# Designing a minibinder for a MerR-type helix-turn-helix protein

The target, a protein from Bdellovibrionota or possibly one domain of it: MHTTDGVWLSITDYSLYKKVSISTIRRHIKTNILKHKEEDGKYLIYVASSDRVKLKEEEEILRIKLELELVRMQMRQLREENNELRMLVDLYENKSTETSKTTEPPELPKFV

The starting design, a minibinder of 83 residues: QLRRLRQQIIFIIILQELLELMEEAEDADDDDDDDDDDEEYERITSKLSLLLRIARNPGFPPEFIELIKEAAVIIKLRFARRQ

Modelled complex:
Amino acid sequence: MHTTDGVWLSITDYSLYKKVSISTIRRHIKTNILKHKEEDGKYLIYVASSDRVKLKEEEEILRIKLELELVRMQMRQLREENNELRMLVDLYENKSTETSKTTEPPELPKFV
Amino acid sequence: QLRRLRQQIIFIIILQELLELMEEAEDADDDDDDDDDDEEYERITSKLSLLLRIARNPGFPPEFIELIKEAAVIIKLRFARRQ
């Protein structure tokens, strides 16, 4: 009557969710500790709704990790863009100051 | 250098879409209307599949790919409560 209270995960997905090695999972299947079934030659592991009680905490931690990575990537992109802009400013300022007589006329700064 | 910048933009887009998918899954879980859950699940899983396919490109950090897979499992678990 309660077969719809859970989900069937592949060994790989279960390993990611429970943070357990694949070899440990296969051993637990072999010793019948984990409720499992075989479908199309692959094992599926049952996860009941009651086993997911910590899901909101795990989701919050994962969201924070993802937001941290996002900010980190955005900072890196901004840092690279800032460096490129500084190089362009330095080049423009050096060309402006070099309109004085270092050699016969340097090329005029071009609009860019 | 252009390849590196393009790859960084792709990482940012994937992270933003994944965060949005997690919020969409959370909102669907709070909703009492059961009729919309199947359509929302299909939409979210389709976007997850696309993000995972894009993340398989060479040059993506392996730890980043693992985070995406972890998020996909959590999203699947949220929708399974309703079935």
């Amino acid at each position: 009557m309660h077969t719809t209270d859970g989900v069937w995960l592949s060994i790989t997905d279960y390993s990611l969710y429970k943070k357990v090695s694949i070899s440990t999972i296969r051993r637990h299947i072999k010793t019948n500790i984990l409720k499992h079934k075989e479908e199309d030659g692959k094992y599926l592991i049952y996860v009941a709704s009651s086993d997911r009680v910590k899901l909101k905490e795990e989701e919050e931690i994962l969201r924070i990790k993802l937001e941290l990575e996002l900010v980190r990537m955005q900072m890196r992109q901004l840092r690279e863009e800032n460096n490129e802009l500084r190089m362009l400013v330095d080049l423009y300022e050096n060309k402006s100051t070099e309109t004085s007589k270092t050699t016969e006329p340097p090329e005029l700064p071009k609009f860019v | 250098q252009l390849r590196r910048l393009r790859q960084q933009i792709i990482f940012i887009i994937i992270l933003q879409e994944l965060l949005e998918l997690m919020e969409e899954a959370e909102d669907a879980d709070d909703d009492d209307d059961d009729d919309d859950d199947d359509e929302e699940y299909e939409r979210i899983t389709s976007k997850l599949s696309l993000l995972l396919r894009i993340a398989r490109n060479p040059g993506f950090p392996p730890e980043f790919i693992e985070l995406i897979k972890e998020a996909a499992v959590i999203i699947k678990l949220r929708f399974a409560r309703r079935q």

The site follows a long target helix, where Leu62, Leu66, Leu70 and Met73 lie among charged residues, and extends to a patch around Val7, Leu16 and Tyr17. The binder's first helix lies along the long helix, while its third bridges that helix and the patch.

All structures and outcomes here are computed, not measured, so real binding may differ. Each candidate makes replacements in the working design, the best binder so far, and is compared with it.

## Lysine in place of Glu23

Where does this candidate stand relative to the working design? About level in predicted binding. The binder's Glu23, in the first helix, has no steady contact, and lysine only grazes the target's Arg63. The starting design stays.

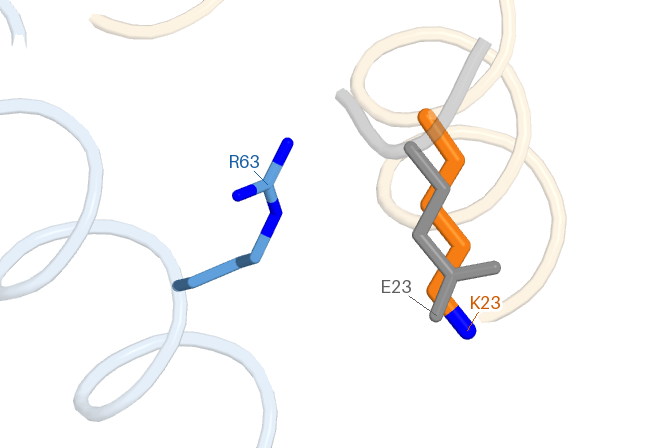
Lysine in place of Glu23 near the target's Arg63, with old side chains gray, new ones orange and target residues blue in the close-ups. Only one of the repeated predictions is pictured each time, with dashes for its possible hydrogen bonds; the description keeps to bonds found in a majority of the models.

## Arginine in place of Leu5, isoleucine in place of Leu19, lysine in place of Glu23 and valine in place of Ile74

What would you expect these replacements to do to binding? They probably strengthen it, and all four are carried forward. In the first helix, Arg5 trades leucine's contact with the target's Gln77 for a salt bridge to Glu84. Ile19 keeps the target's Leu66 and Glu67 and exchanges Arg63 for Leu70, while Lys23 finds no steady partner. In the third helix, Val74 still meets the target's Glu59 and Leu62. The new charge pair and nonpolar contact may help, but neither is tested separately.

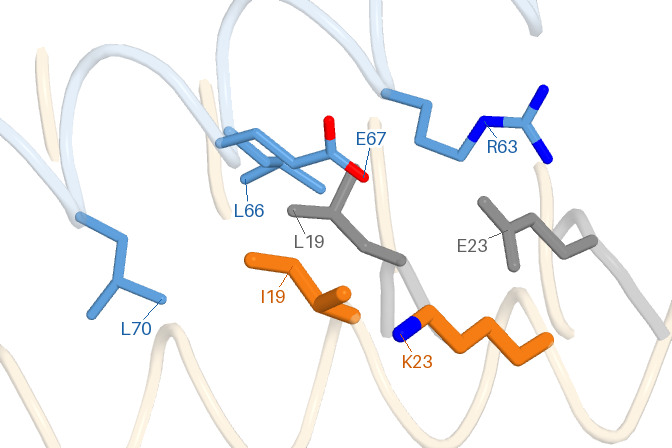
Isoleucine in place of Leu19 and lysine in place of Glu23, with the target's Arg63, Leu66, Glu67 and Leu70.

## Serine in place of Pro61

Does this replacement improve binding, or is it a liability? It is predicted to improve binding, and it joins the working design. Neither residue in this binder loop touches the target steadily, so direct contacts do not explain the gain. A more flexible loop might let the helices settle differently: the binder's Leu15 moves from the target's Glu69 to Leu66.

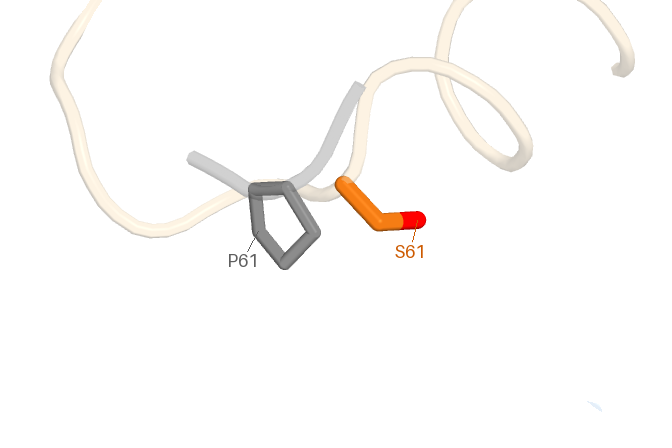
Serine in place of Pro61, with no target residue close enough to draw.

## Asparagine in place of Glu66

True or false: this replacement changes binding very little. False; modelled binding deteriorates, so glutamate stays. Asparagine rests against the target's Leu16, which glutamate only brushes, but the binder's Met22 loses the target's Leu66. Asparagine is less suited to helices and may unsettle the third helix here.

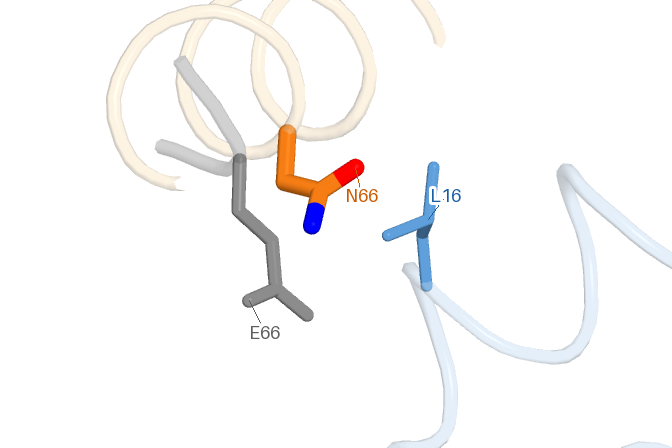
Asparagine in place of Glu66, beside the target's Leu16.

## Serine in place of Phe11 and methionine in place of Phe60

How does this candidate compare with the working design? It falls behind in the prediction and is set aside. Ser11, in the first helix, still reaches the target's Met73, but offers far less nonpolar surface than phenylalanine. Met60, in the loop, loses its predecessor's faint contact with that same residue. Poorer cover for Met73 is a plausible cause.

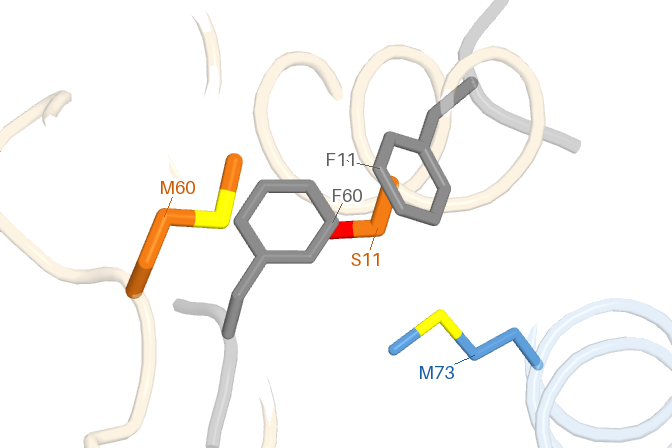
Serine in place of Phe11 and methionine in place of Phe60, with the target's Met73.

## Glutamate in place of Leu67 and methionine in place of Leu77

What should these third-helix replacements do to binding? They are expected to weaken it, and both leucines stay. Leu67 lies against the target's Lys65 and Leu66, whereas glutamate shifts to Leu62 and brings its negative charge near Glu69. Met77 keeps most of leucine's contacts in the patch, exchanging the target's Leu55 for Val47. Repulsion is the more obvious suspect, though either replacement could contribute.

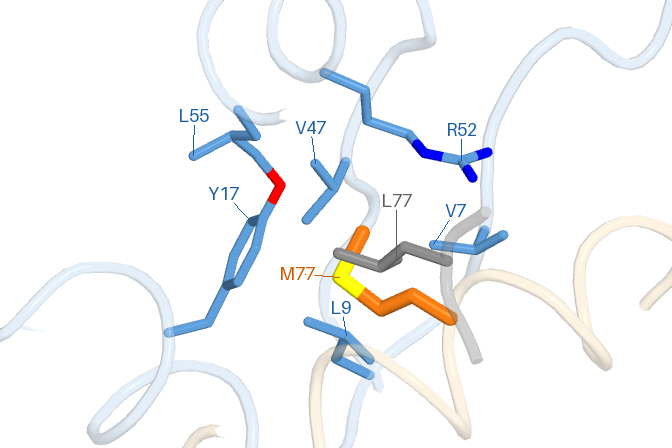
Methionine in place of Leu77, among the target's Val7, Leu9, Tyr17, Val47, Arg52 and Leu55.

## Arginine in place of Met22

Is this replacement a help or a liability? The prediction makes it a severe liability, and methionine stays. Met22, in the first helix, nestles against the target's Arg63 and Leu66. With arginine, no reliable bound arrangement emerges, perhaps because a positive charge suits neither neighbor.

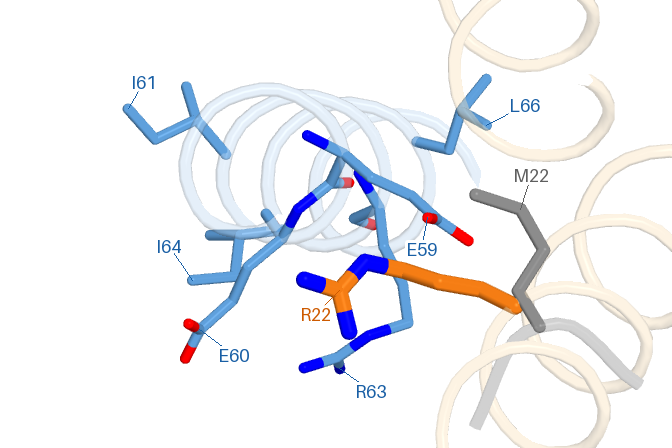
Arginine in place of Met22, laid onto the earlier design's pose near the target's Glu59, Arg63 and Leu66.

## Arginine in place of Glu70 and lysine in place of Arg78

True or false: this pair leaves binding much as it is. False; computed binding weakens, and neither is kept. Glu70, in the third helix, forms a salt bridge with the target's Lys19 and touches Leu62. Arginine instead pairs with the target's Glu58 and hydrogen-bonds to the Leu16 backbone, but puts a like charge beside Lys19. Lys78 keeps arginine's salt bridge to the target's Glu59 without packing as closely. Repulsion or looser packing may outweigh the new bonds.

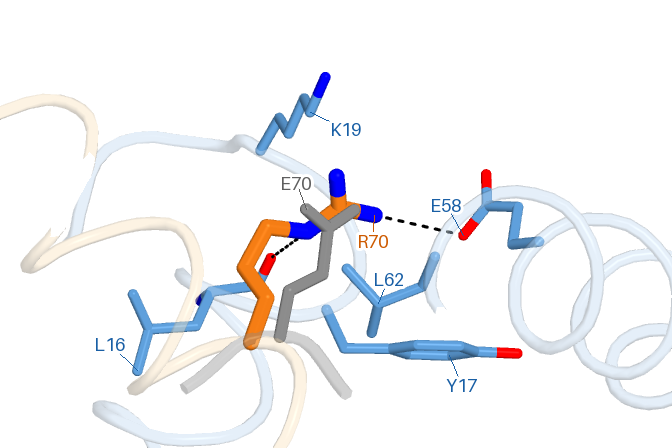
Arginine in place of Glu70, with the target's Leu16, Tyr17, Lys19, Glu58 and Leu62.

## Tyrosine in place of Phe64, tryptophan in place of Glu70, tyrosine in place of Ile75 and asparagine in place of Arg78

Where does this candidate stand against the working design? Far behind in predicted binding, so it is dropped. Along the third helix, Tyr64 keeps the target's Glu69 but loses Met73. Trp70 and Tyr75 both press on the target's Leu62, the latter replacing a slight touch on Glu59. Trp70 gives up the salt bridge to the target's Lys19, and Asn78 reduces the one with Glu59 to a hydrogen bond. Crowding and lost charge pairing could both matter.

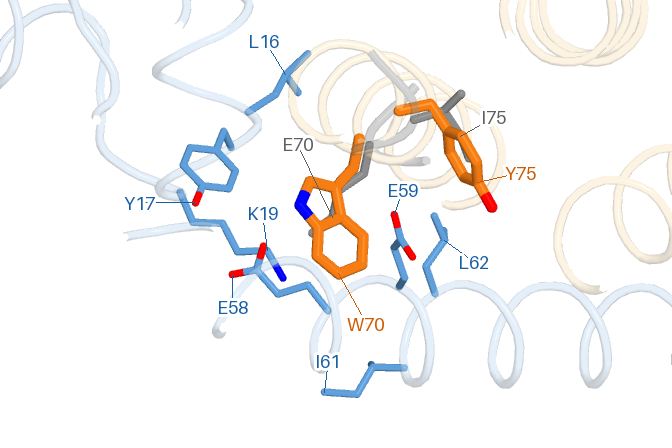
Tryptophan in place of Glu70 and tyrosine in place of Ile75, near the target's Lys19, Glu58, Glu59 and Leu62.

## Leucine in place of Ile75

What effect on binding would you expect? It probably weakens, and isoleucine stays. This third-helix isoleucine only skims the target's Glu59, and leucine has no steady contact. So small a difference hardly explains the result; side-chain shape may affect how the binder's own helices fit together.

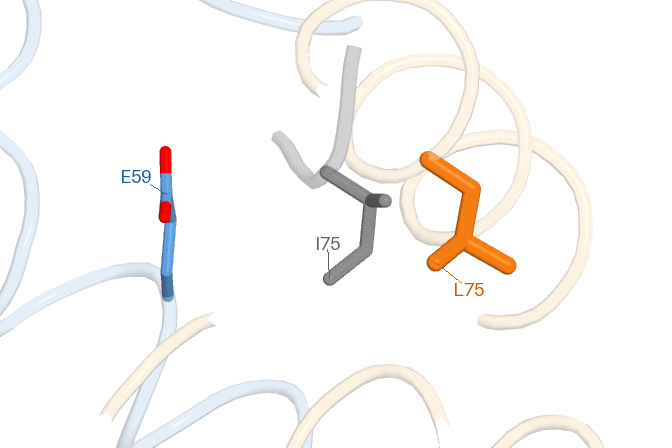
Leucine in place of Ile75, near the target's Glu59.

## Glutamine in place of Glu70 and methionine in place of Arg81

Do these replacements improve binding or hinder it? They improve it in the model, and both enter the working design. Gln70 gives up the salt bridge and the contact with the target's Leu62, lying against Leu16 and Lys19 instead. At the end of the third helix, Arg81 sits near the target's like-charged Arg52. Methionine removes that repulsion, hydrogen-bonds to Arg52 through backbone, and packs against the target's Val7, Val47 and Ser49. This looks favorable, although the pair shares the credit.

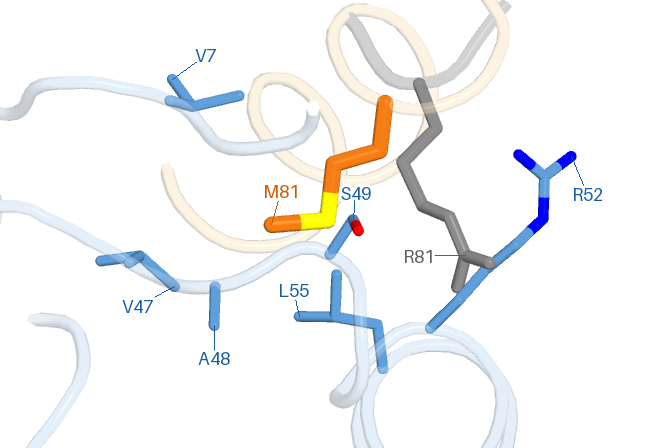
Methionine in place of Arg81, with the target's Val7, Val47, Ala48, Ser49, Arg52 and Leu55.

## Methionine in place of Ile12 and lysine in place of Arg43

True or false: these replacements make little difference to binding. True, as predicted here, and the working design is unchanged. Met12, in the first helix, keeps isoleucine's contacts with the target's Leu70 and Met73 and extends to Gln74 and Gln77. Position 43, in the second helix, has no steady target contact either way. Touching more residues need not bring a benefit.

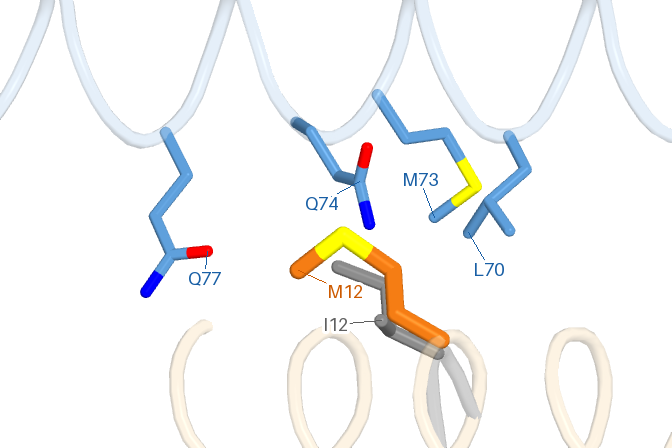
Methionine in place of Ile12, with the target's Leu70, Met73, Gln74 and Gln77.

## Leucine in place of Arg78

Is this candidate ahead of the working design, behind it or level? Behind, by the prediction, so arginine stays. Leucine touches the target's Leu55, Lys56 and Glu59, but cannot form arginine's salt bridge with Glu59. Made alone, this replacement suggests that added packing does not repay the lost charge pair.

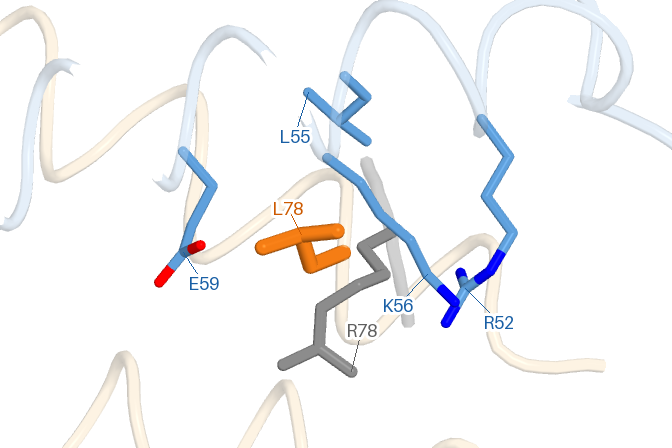
Leucine in place of Arg78, with the target's Arg52, Leu55, Lys56 and Glu59.

## Tryptophan in place of Phe11 and alanine in place of Lys69

What is this pair likely to do to binding? It is expected to weaken it greatly, and neither is adopted. Trp11 still meets the target's Met73, and Ala69, in the third helix, still meets Leu16, so those contacts say little. Elsewhere, the binder's Ile19 loses the target's Arg63 and Met22 loses Leu66. The larger ring may displace the first helix, or alanine may cover Leu16 too thinly.

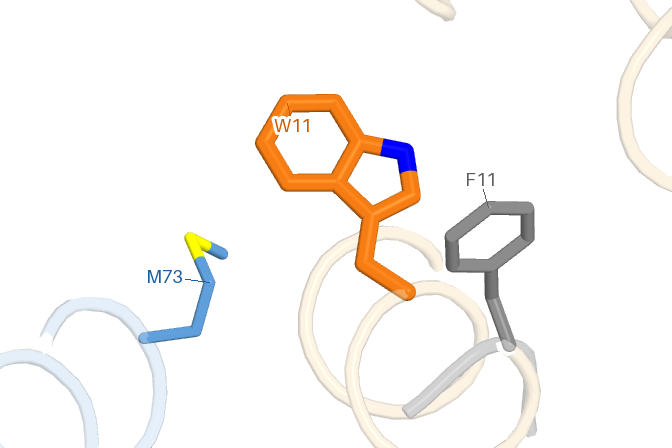
Tryptophan in place of Phe11 beside the target's Met73, with the old binder laid onto the new pose.

## Asparagine in place of Gln8, leucine in place of Val74, histidine in place of Arg78 and valine in place of Ala80

Are these replacements an asset or a liability? Together they are a large predicted liability and are discarded. Asn8, in the first helix, gains contact with the target's Met73. In the third, Leu74 adds the target's Leu55 to valine's contacts, and Val80 stays on Val7. His78 makes a hydrogen bond to the target's Glu59 where arginine makes a salt bridge. That loss may combine with crowding from the larger residues at 74 and 80.

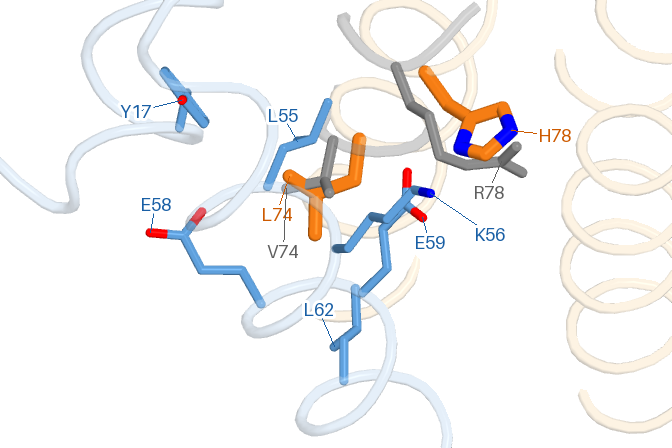
Leucine in place of Val74 and histidine in place of Arg78, near the target's Tyr17, Leu55, Glu58, Glu59 and Leu62.

## Tyrosine in place of Leu18

True or false: this replacement hardly affects binding. False; modelled binding deteriorates sharply, and leucine stays. Both first-helix residues make only glancing contact with the target's Leu66, which leaves the drop unexplained. Tyrosine's bulk might disturb packing within the binder.

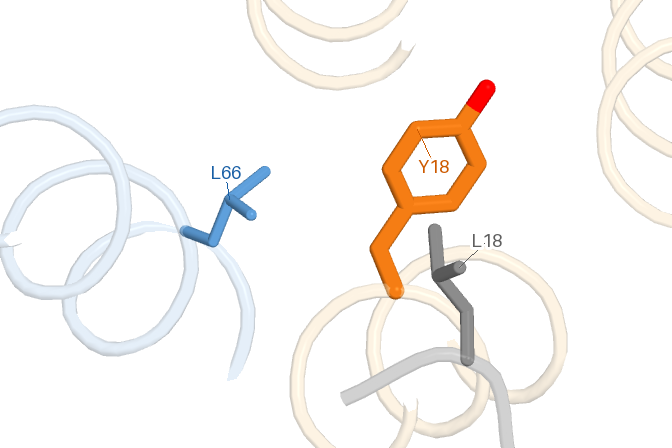
Tyrosine in place of Leu18 near the target's Leu66, with the old binder laid onto the new pose.

## Arginine in place of Ile12 and glutamate in place of Arg78

Where does this candidate rank beside the working design? Far behind in computed binding, and it is not kept. Arg12 retains the target's Leu70 but loses Met73, bringing charge to a nonpolar surface. Glu78 turns attraction to the target's Glu59 into repulsion. Both plausibly hurt.

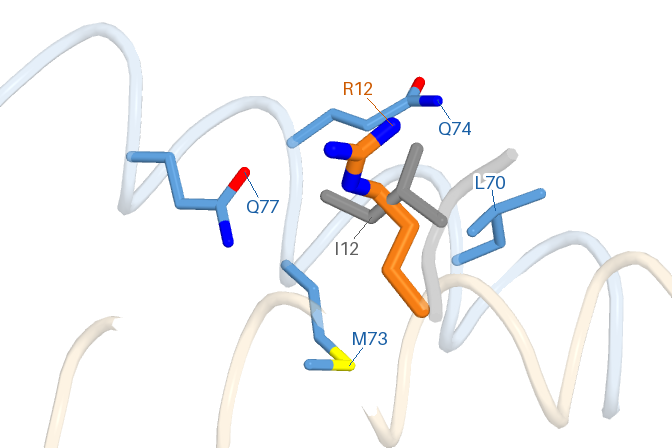
Arginine in place of Ile12, with the target's Leu70, Met73, Gln74 and Gln77.

## The final design

The best design overall is: QLRRRRQQIIFIIILQELIELMKEAEDADDDDDDDDDDEEYERITSKLSLLLRIARNPGFSPEFIELIKQAAVVIKLRFAMRQ

It carries Arg5, Ile19, Lys23, Ser61, Gln70, Val74 and Met81. Its predicted binding is far better than the starting design's, and its interface is modelled with confidence.

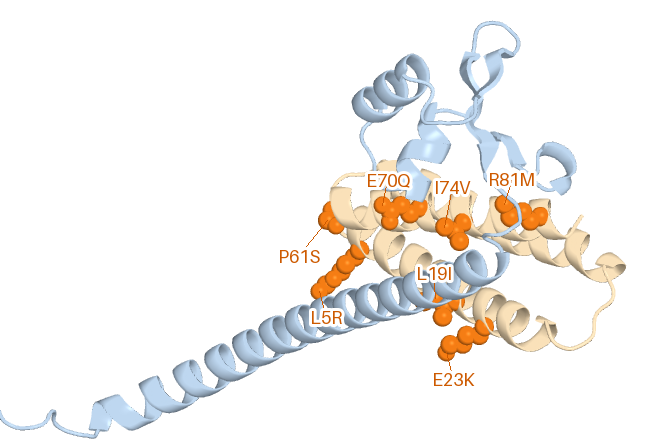
The whole final complex, with the target pale blue, the binder pale orange and side chains that differ from the start as orange spheres.

## What this target wants from a binder

The predictions favor nonpolar side chains along the target's Leu62, Leu66, Leu70 and Met73, supplied by the binder's Phe11, Ile12, Leu15, Ile19, Met22, Phe64, Leu67 and Val74. Methionine also appears tolerated at binder position 12. The patch around the target's Val7 and Tyr17 is covered by the binder's Val73, Leu77, Ala80 and Met81, with neutral Gln70 against the target's Leu16 and Lys19.

Around this core, the predictions favor complementary charges, most clearly the binder's Arg78 against the target's Glu59. The binder's Arg5, Lys23, Glu26, Asp29 and Lys76 pair with the target's Glu84, Glu67, Arg63, Lys56 and Asp13, respectively.

They disfavor arginine at binder position 22, tyrosine at 18, asparagine at 66 and leucine at 75 or 78. Less certainly, since these come in combinations, they argue against charge at 12 or 67, arginine at 70, and larger rings at 11, 70 or 75. Positions with little or no target contact also deserve care, as the predicted gain from Ser61 shows.